A tryptophan, set in a strand and flanked by loops, was the landmark of this site on a cupin type-1 domain-containing protein from Alphaproteobacteria. The binder was a nanobody. All structures and binding outcomes here came from prediction, not measurement.

Target sequence: MDQPEPHHLPPSTPFPNSPLPLLVYHDALPSDPAAVESLFARHGWTAAWVNGVYPFHHWHSSAHEVLGCTRGQARLRLGGPEGLLLDAIPGTVLVIPAGVAHCNEGSSPDFQVVGATDGGRDYDIVRGAPTARQRENLATLPLPKSDPVHGPGGPLPRLWRT

Starting nanobody: QVQLVESGGSLVQPGGSLRLSCAASGRTDDINTMGWFRQAPGKEREFVAAILLDLGATNYADSAKGRFTLSRDNTKNTVYLQMNSLKPDDTAVYYCAARRGQGFITRAERWDYWGQGTQVTVSS

Modelled complex:
Amino acid sequence: MDQPEPHHLPPSTPFPNSPLPLLVYHDALPSDPAAVESLFARHGWTAAWVNGVYPFHHWHSSAHEVLGCTRGQARLRLGGPEGLLLDAIPGTVLVIPAGVAHCNEGSSPDFQVVGATDGGRDYDIVRGAPTARQRENLATLPLPKSDPVHGPGGPLPRLWRT
Amino acid sequence: QVQLVESGGSLVQPGGSLRLSCAASGRTDDINTMGWFRQAPGKEREFVAAILLDLGATNYADSAKGRFTLSRDNTKNTVYLQMNSLKPDDTAVYYCAARRGQGFITRAERWDYWGQGTQVTVSS
């Protein structure tokens, strides 16, 4: 079972980020977006979509998110403007805790991800510091029971231990 | 309640262009996302494009990328779908839809409000 790379992203004003690590898998996906959606959905990560990543720093207060790159490539900034820089290529998976900022700093024209959320939760799009409600969302959001790549026996439930 | 009224559907030749409009009325302060779905005969309703009303960010289905452009006019609560390089496969009823949520969600059952649809036919 392939292990993800965990990355701890401390708060970076105005972005709260998370005490939970960002998880990065390499070469962990089928190539077909529909197969990726099915993989995530079998593991409880649903409400899928297919698009790019916004070219501004943003985060979600109400959902944990998985992104799977299926086409092209992008430079993604995680955790704010001085945060981690990653190249996303086909087969790259990012499991992004609620609160962790992410931004597309440049991508090929065909860059494509399949995205989904734990439990199919709807999410907000936040570009600034958290409001009181958004802080409460972050504090009360349940931990996933399942890794989007490997399922309930996978690394995520172990690595997101509180 | 929010009402959505589409217009602009027509018969066009392959390679032609159309501009669809969707006007929202009623409790429009309750919506954050508007977009378009389409349904061809014998097929399920499929996502075409969406726009986040406050941010202006867009999401396009692969079948629409490079040919369709979604834009908005916030003063009128109207979105527009400019469709260029139309193909026979684009023939469908096009539905305007709106969501209270802000996500890129493309699954039709997650959308809150729907128009009655406007027919687009691409045929020689």

Numbering ran sequentially along each chain, not by an antibody scheme. At the start, the binder's CDR2 residues L55, A57 and N59 rested on target I125, Y54 and N51, respectively. CDR3 reached target A47, Y54 and the loop from G120 to I125, where binder R99 formed a salt bridge with target D122.

## Step 1: R107D

Binder R107, in CDR3, only grazed target A47. When R107D was introduced, the predicted complex was tighter, and the variant became the current lead. The aspartate held no lasting contact with the target, so the contacts did not explain the gain.

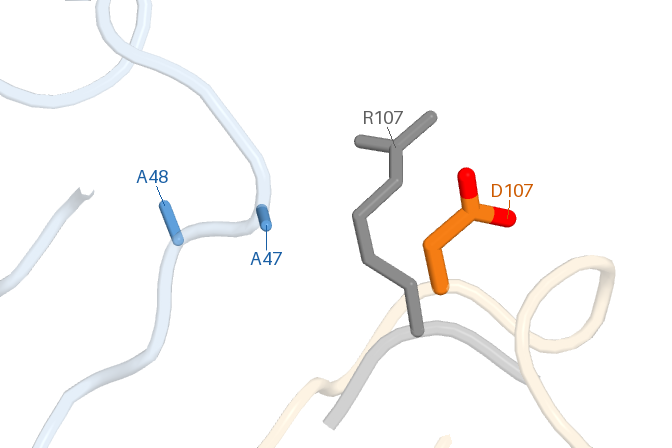
R107D near target A47 and A48, with the old side chain gray, the new one orange and target residues blue. Throughout, dashed lines are the polar contacts of just the one model drawn; only those that persist from model to model count as bonds in the text.

## Step 2: G103Q

Binder G103, in CDR3, brushed target Y123. With G103Q, the complex was predicted to form more readily, and the substitution was kept. The glutamine lay against target W49, D122 and Y123 and hydrogen-bonded to the backbone of R121 and Y123. Binder Q102 gained backbone pairing with target Y123, although binder D62 lost its salt bridge to target R71 and binder F104 eased off target Y54. The long polar side chain probably filled empty space and anchored CDR3.

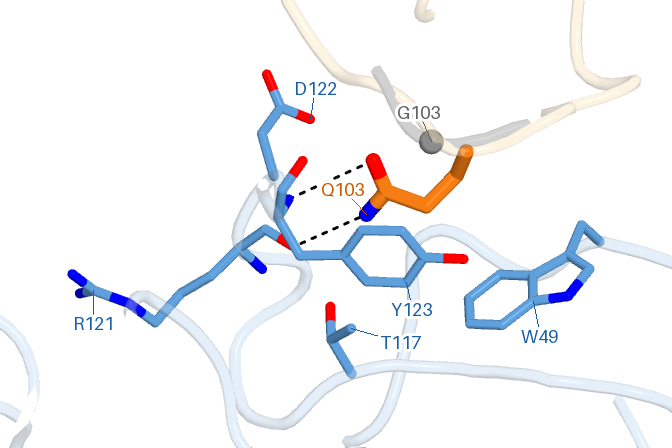
G103Q among target W49, T117, R121, D122 and Y123.

## Step 3: F104S and R110F

In CDR3, F104 lightly touched target W49, N51 and Y54, while R110 rested on target A47 and hydrogen-bonded to the G120 backbone. Together, F104S and R110F pushed predicted binding sharply downward, and both were dropped. No reliable placement emerged, and neither substitution could be blamed alone.

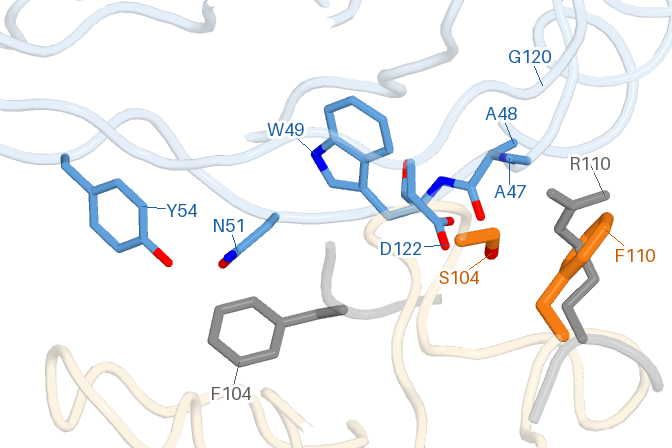
F104S and R110F laid onto the earlier design's pose, near target A47, W49, N51, Y54 and G120.

## Step 4: Q102I

Binder Q102 lay along target Y123, D124 and I125, pairing backbones with Y123 and hydrogen-bonding to the I125 backbone. When Q102I was introduced, the modelled complex was far weaker, and the current lead stood. The variant could not be placed with confidence. A branched, nonpolar side chain may have been a poor match for exposed backbone.

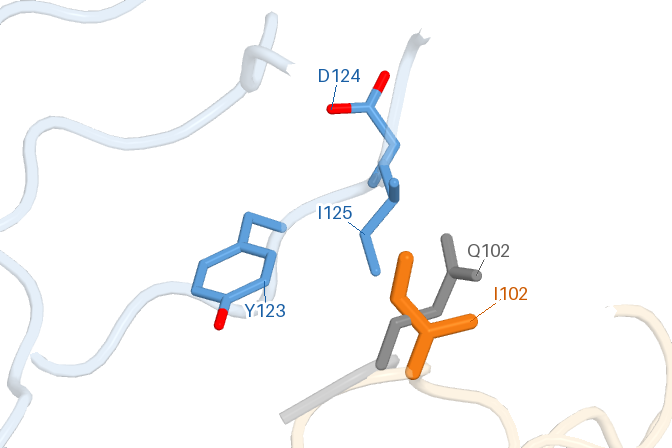
Q102I beside target Y123, D124 and I125.

## Step 5: A57I and R110K

Binder A57 sat on target Y54, and binder R110 contacted target A47 and G120. After A57I and R110K, the complex was expected to form more readily, and both were carried forward. I57 spanned target Y54 and F56, whereas K110 kept no stable contact. Broader hydrophobic cover of the aromatic rings was a plausible cause, though neither substitution was tested alone.

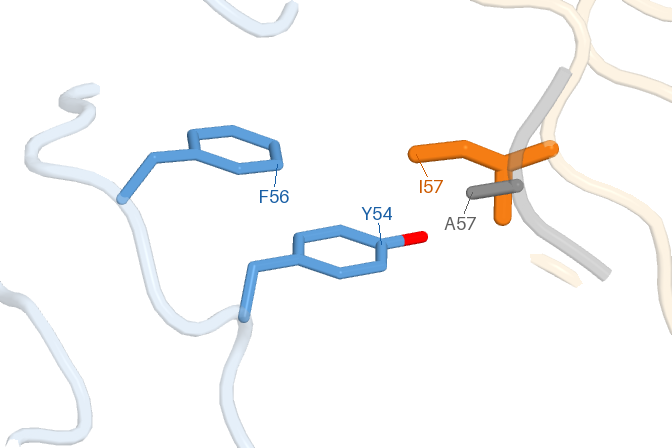
A57I beside target Y54 and F56.

## Step 6: I105T

Binder I105, in CDR3, leaned on target A47. I105T drove computed binding steeply downward and was discarded. The threonine hydrogen-bonded to the backbone of target A47 and A48. Other polar contacts appeared too, but binder Q103 lost its hold on target R121, D122 and Y123. The new bonds seemingly came at the price of a more valuable anchor.

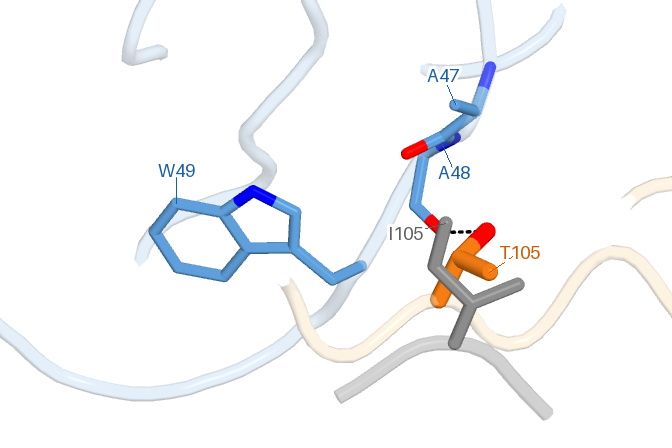
I105T near target A47, A48 and W49.

## Step 7: L52F and L55Y

In CDR2, L52 skimmed target Y54 and I125, and L55 pressed against I125. When L52F and L55Y were introduced, the predicted complex was much weaker, and neither was kept. No dependable pose was found. The rings may have crowded the interface, but their effects could not be separated.

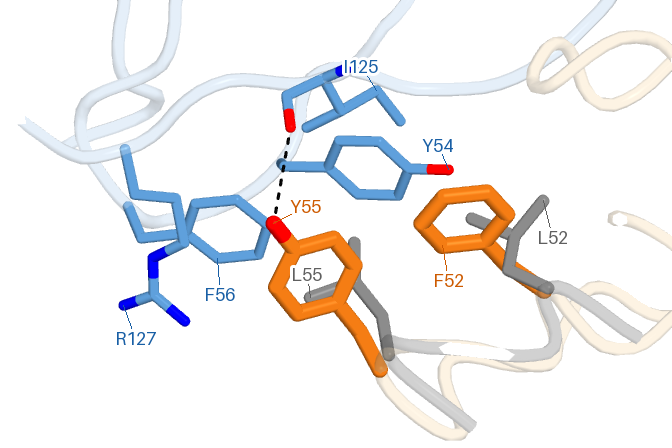
L52F and L55Y near target Y54, F56, I125 and R127.

## Step 8: Q103N

Binder Q103 bridged target W49 and the loop from R121 to Y123. With Q103N, the complex was predicted to form less readily, so glutamine stayed. Asparagine preserved the loop contacts, hydrogen bonds included, but lost the packing against W49. Being one methylene shorter, it probably could not reach both.

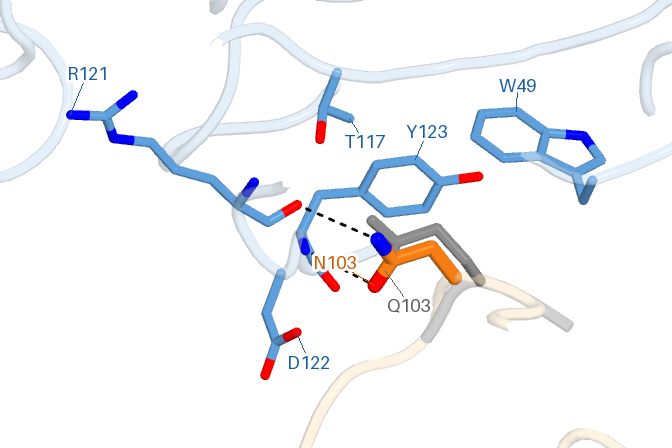
Q103N among target W49, T117, R121, D122 and Y123.

## Step 9: Q102M

Binder Q102 still ran alongside target Y123 to I125. Q102M sent predicted binding far downward and was set aside. Methionine retained the packing and the backbone pairing with Y123, but lacked the hydrogen bond to the I125 backbone. Similar length apparently could not replace the amide.

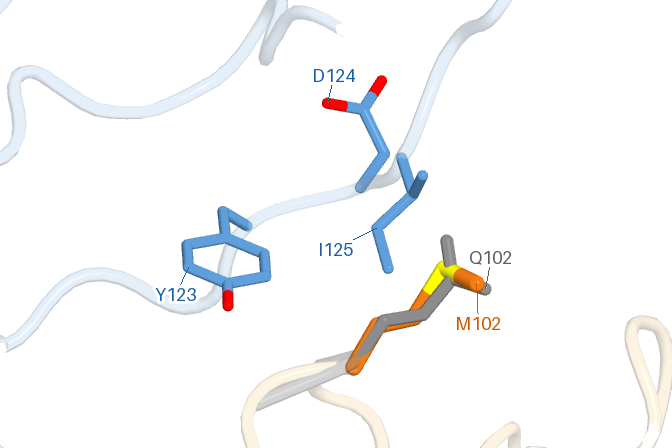
Q102M beside target Y123, D124 and I125.

## Step 10: R100Y

Binder R100, in CDR3, made only glancing contact with target D122. When R100Y was introduced, the modelled complex was far weaker, leaving the current lead unchanged. The tyrosine grazed target D124, and binder Q103 let go of target R121, D122 and Y123. Arginine may have supported the shape of CDR3 or complemented the nearby aspartates.

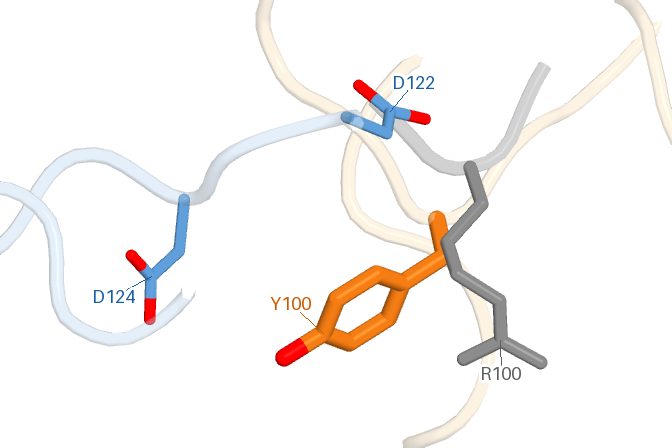
R100Y near target D122 and D124.

## Step 11: Q102E

Binder Q102 bonded to the backbone on either side of target D124. After Q102E, the complex was expected to form much less readily, and the variant was dropped. Glutamate kept the packing and hydrogen bond at I125 but lost the contacts with Y123 and D124. Its charge was probably unwelcome beside that acidic loop. Taken together, the replacements here pointed to a need for a neutral amide.

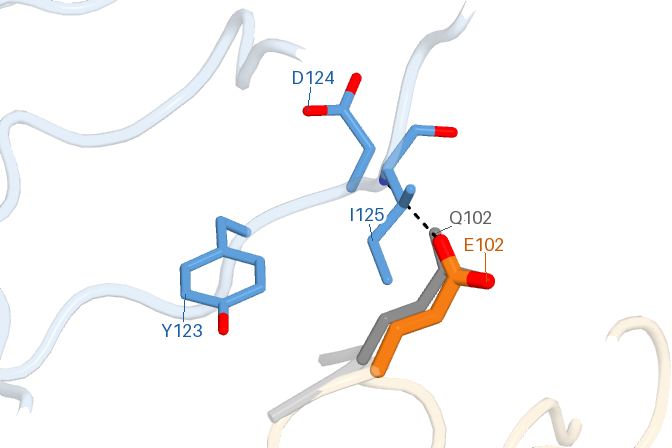
Q102E beside target Y123, D124 and I125.

## Step 12: G101S

Binder G101, in CDR3, brushed target D122 and Y123. G101S pushed computed binding strongly downward, so glycine remained. Serine settled against D122 and binder F104 regained target Y54, but binder Q102 lost its Y123 backbone pairing and D124 packing, and binder Q103 left target W49. Glycine likely allowed a conformation that positioned these glutamines.

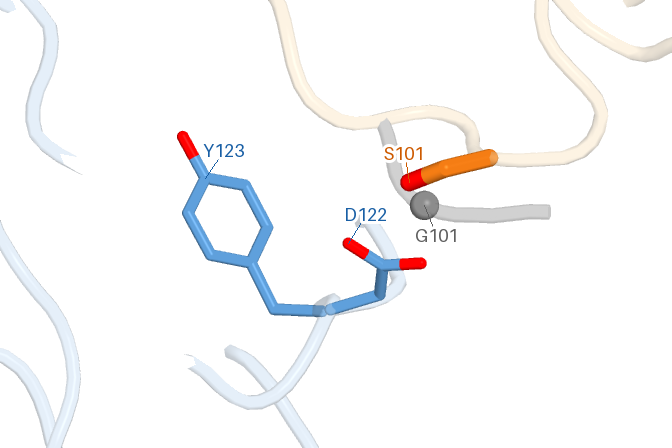
G101S near target D122 and Y123.

## Step 13: I57A and Q103V

Binder I57 covered target Y54 and F56, while binder Q103 engaged target W49 and R121 to Y123. When I57A and Q103V were introduced, the predicted complex was far weaker, and both were discarded. No trustworthy pose resulted. Alanine offered less surface and valine no side-chain hydrogen bonding, so either could have contributed.

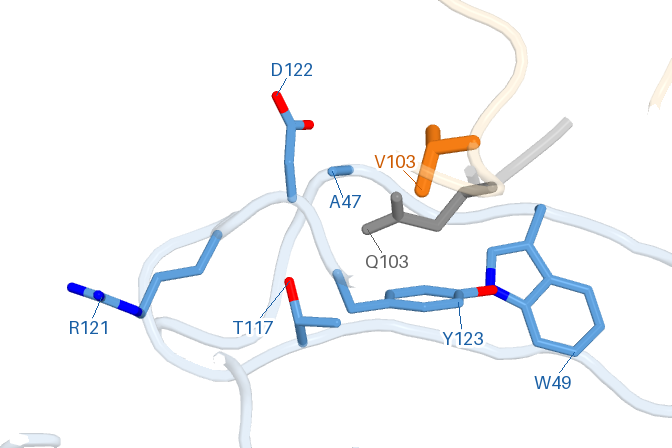
Q103V among target A47, W49, R121, D122 and Y123.

## Step 14: T106R

Binder T106, in CDR3, had no persistent target contact. With T106R, the complex was predicted to form more readily, and this became the current lead. R106 paired backbones with target A48 and lay against V50, while binder N59 gained hydrogen bonds to target N51 and the V50 backbone. No salt bridge appeared, suggesting that reach mattered more than charge.

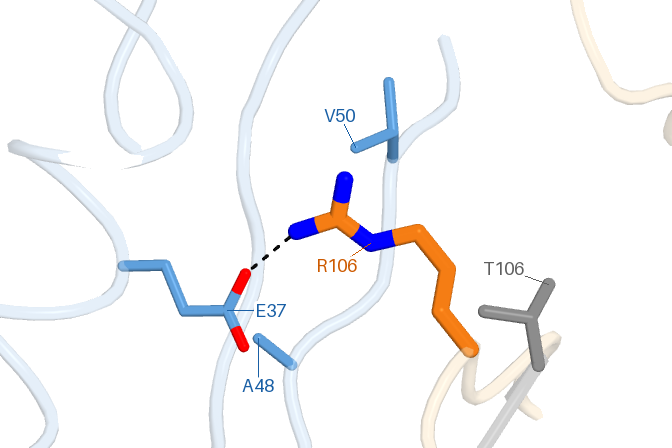
T106R near target E37, A48 and V50.

## Step 15: K110E

Binder K110 only skimmed target A47 in the current lead. K110E moved predicted binding downward, and lysine was retained. Glutamate made firmer contact with A47, so the contacts did not account for the decline. The charge reversal may have been responsible.

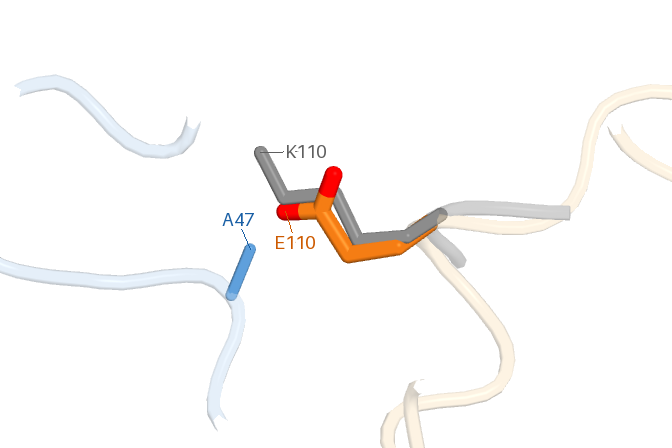
K110E beside target A47.

## The resulting design

The best design came from step 14 and carried A57I, G103Q, T106R, R107D and R110K. It was predicted to bind far better than the starting nanobody, with a confidently modelled interface.

Final sequence: QVQLVESGGSLVQPGGSLRLSCAASGRTDDINTMGWFRQAPGKEREFVAAILLDLGITNYADSAKGRFTLSRDNTKNTVYLQMNSLKPDDTAVYYCAARRGQQFIRDAEKWDYWGQGTQVTVSS

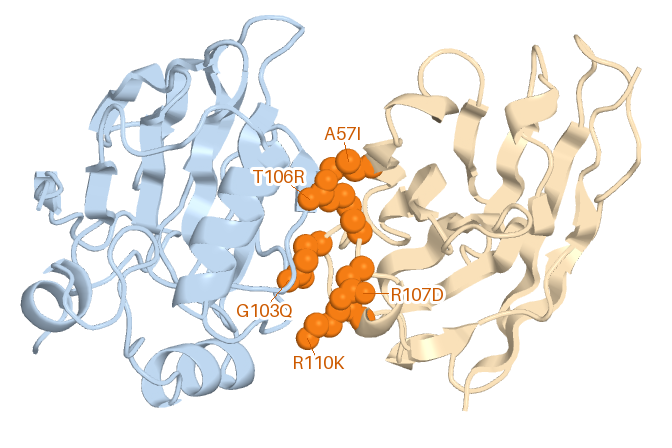
The whole final complex, with the target pale blue, the binder pale orange and side chains that differ from the start as orange spheres.

The predictions favored a CDR3 that hydrogen-bonded to the target's exposed backbone from R121 to I125. Binder positions 102 and 103 did best with glutamine, a neutral amide that at 103 also reached target W49. They were accompanied by glycine at 101, arginine at 100 and the salt bridge from R99 to target D122. Nearby, the models preferred hydrophobic I105 on target A47 and a long arginine at 106 along target A48 and V50. In CDR2, they favored aliphatic L55 on target I125 and I57 across target Y54 and F56, with polar N59 beside target N51.

The predictions argued against nonpolar or acidic residues at binder position 102, a shorter side chain at 103, serine at 101, tyrosine at 100, threonine at 105, glutamate at 110, and paired aromatics at 52 and 55. Above all, they disfavored new contacts that came at the expense of the glutamines' hold on the target loop.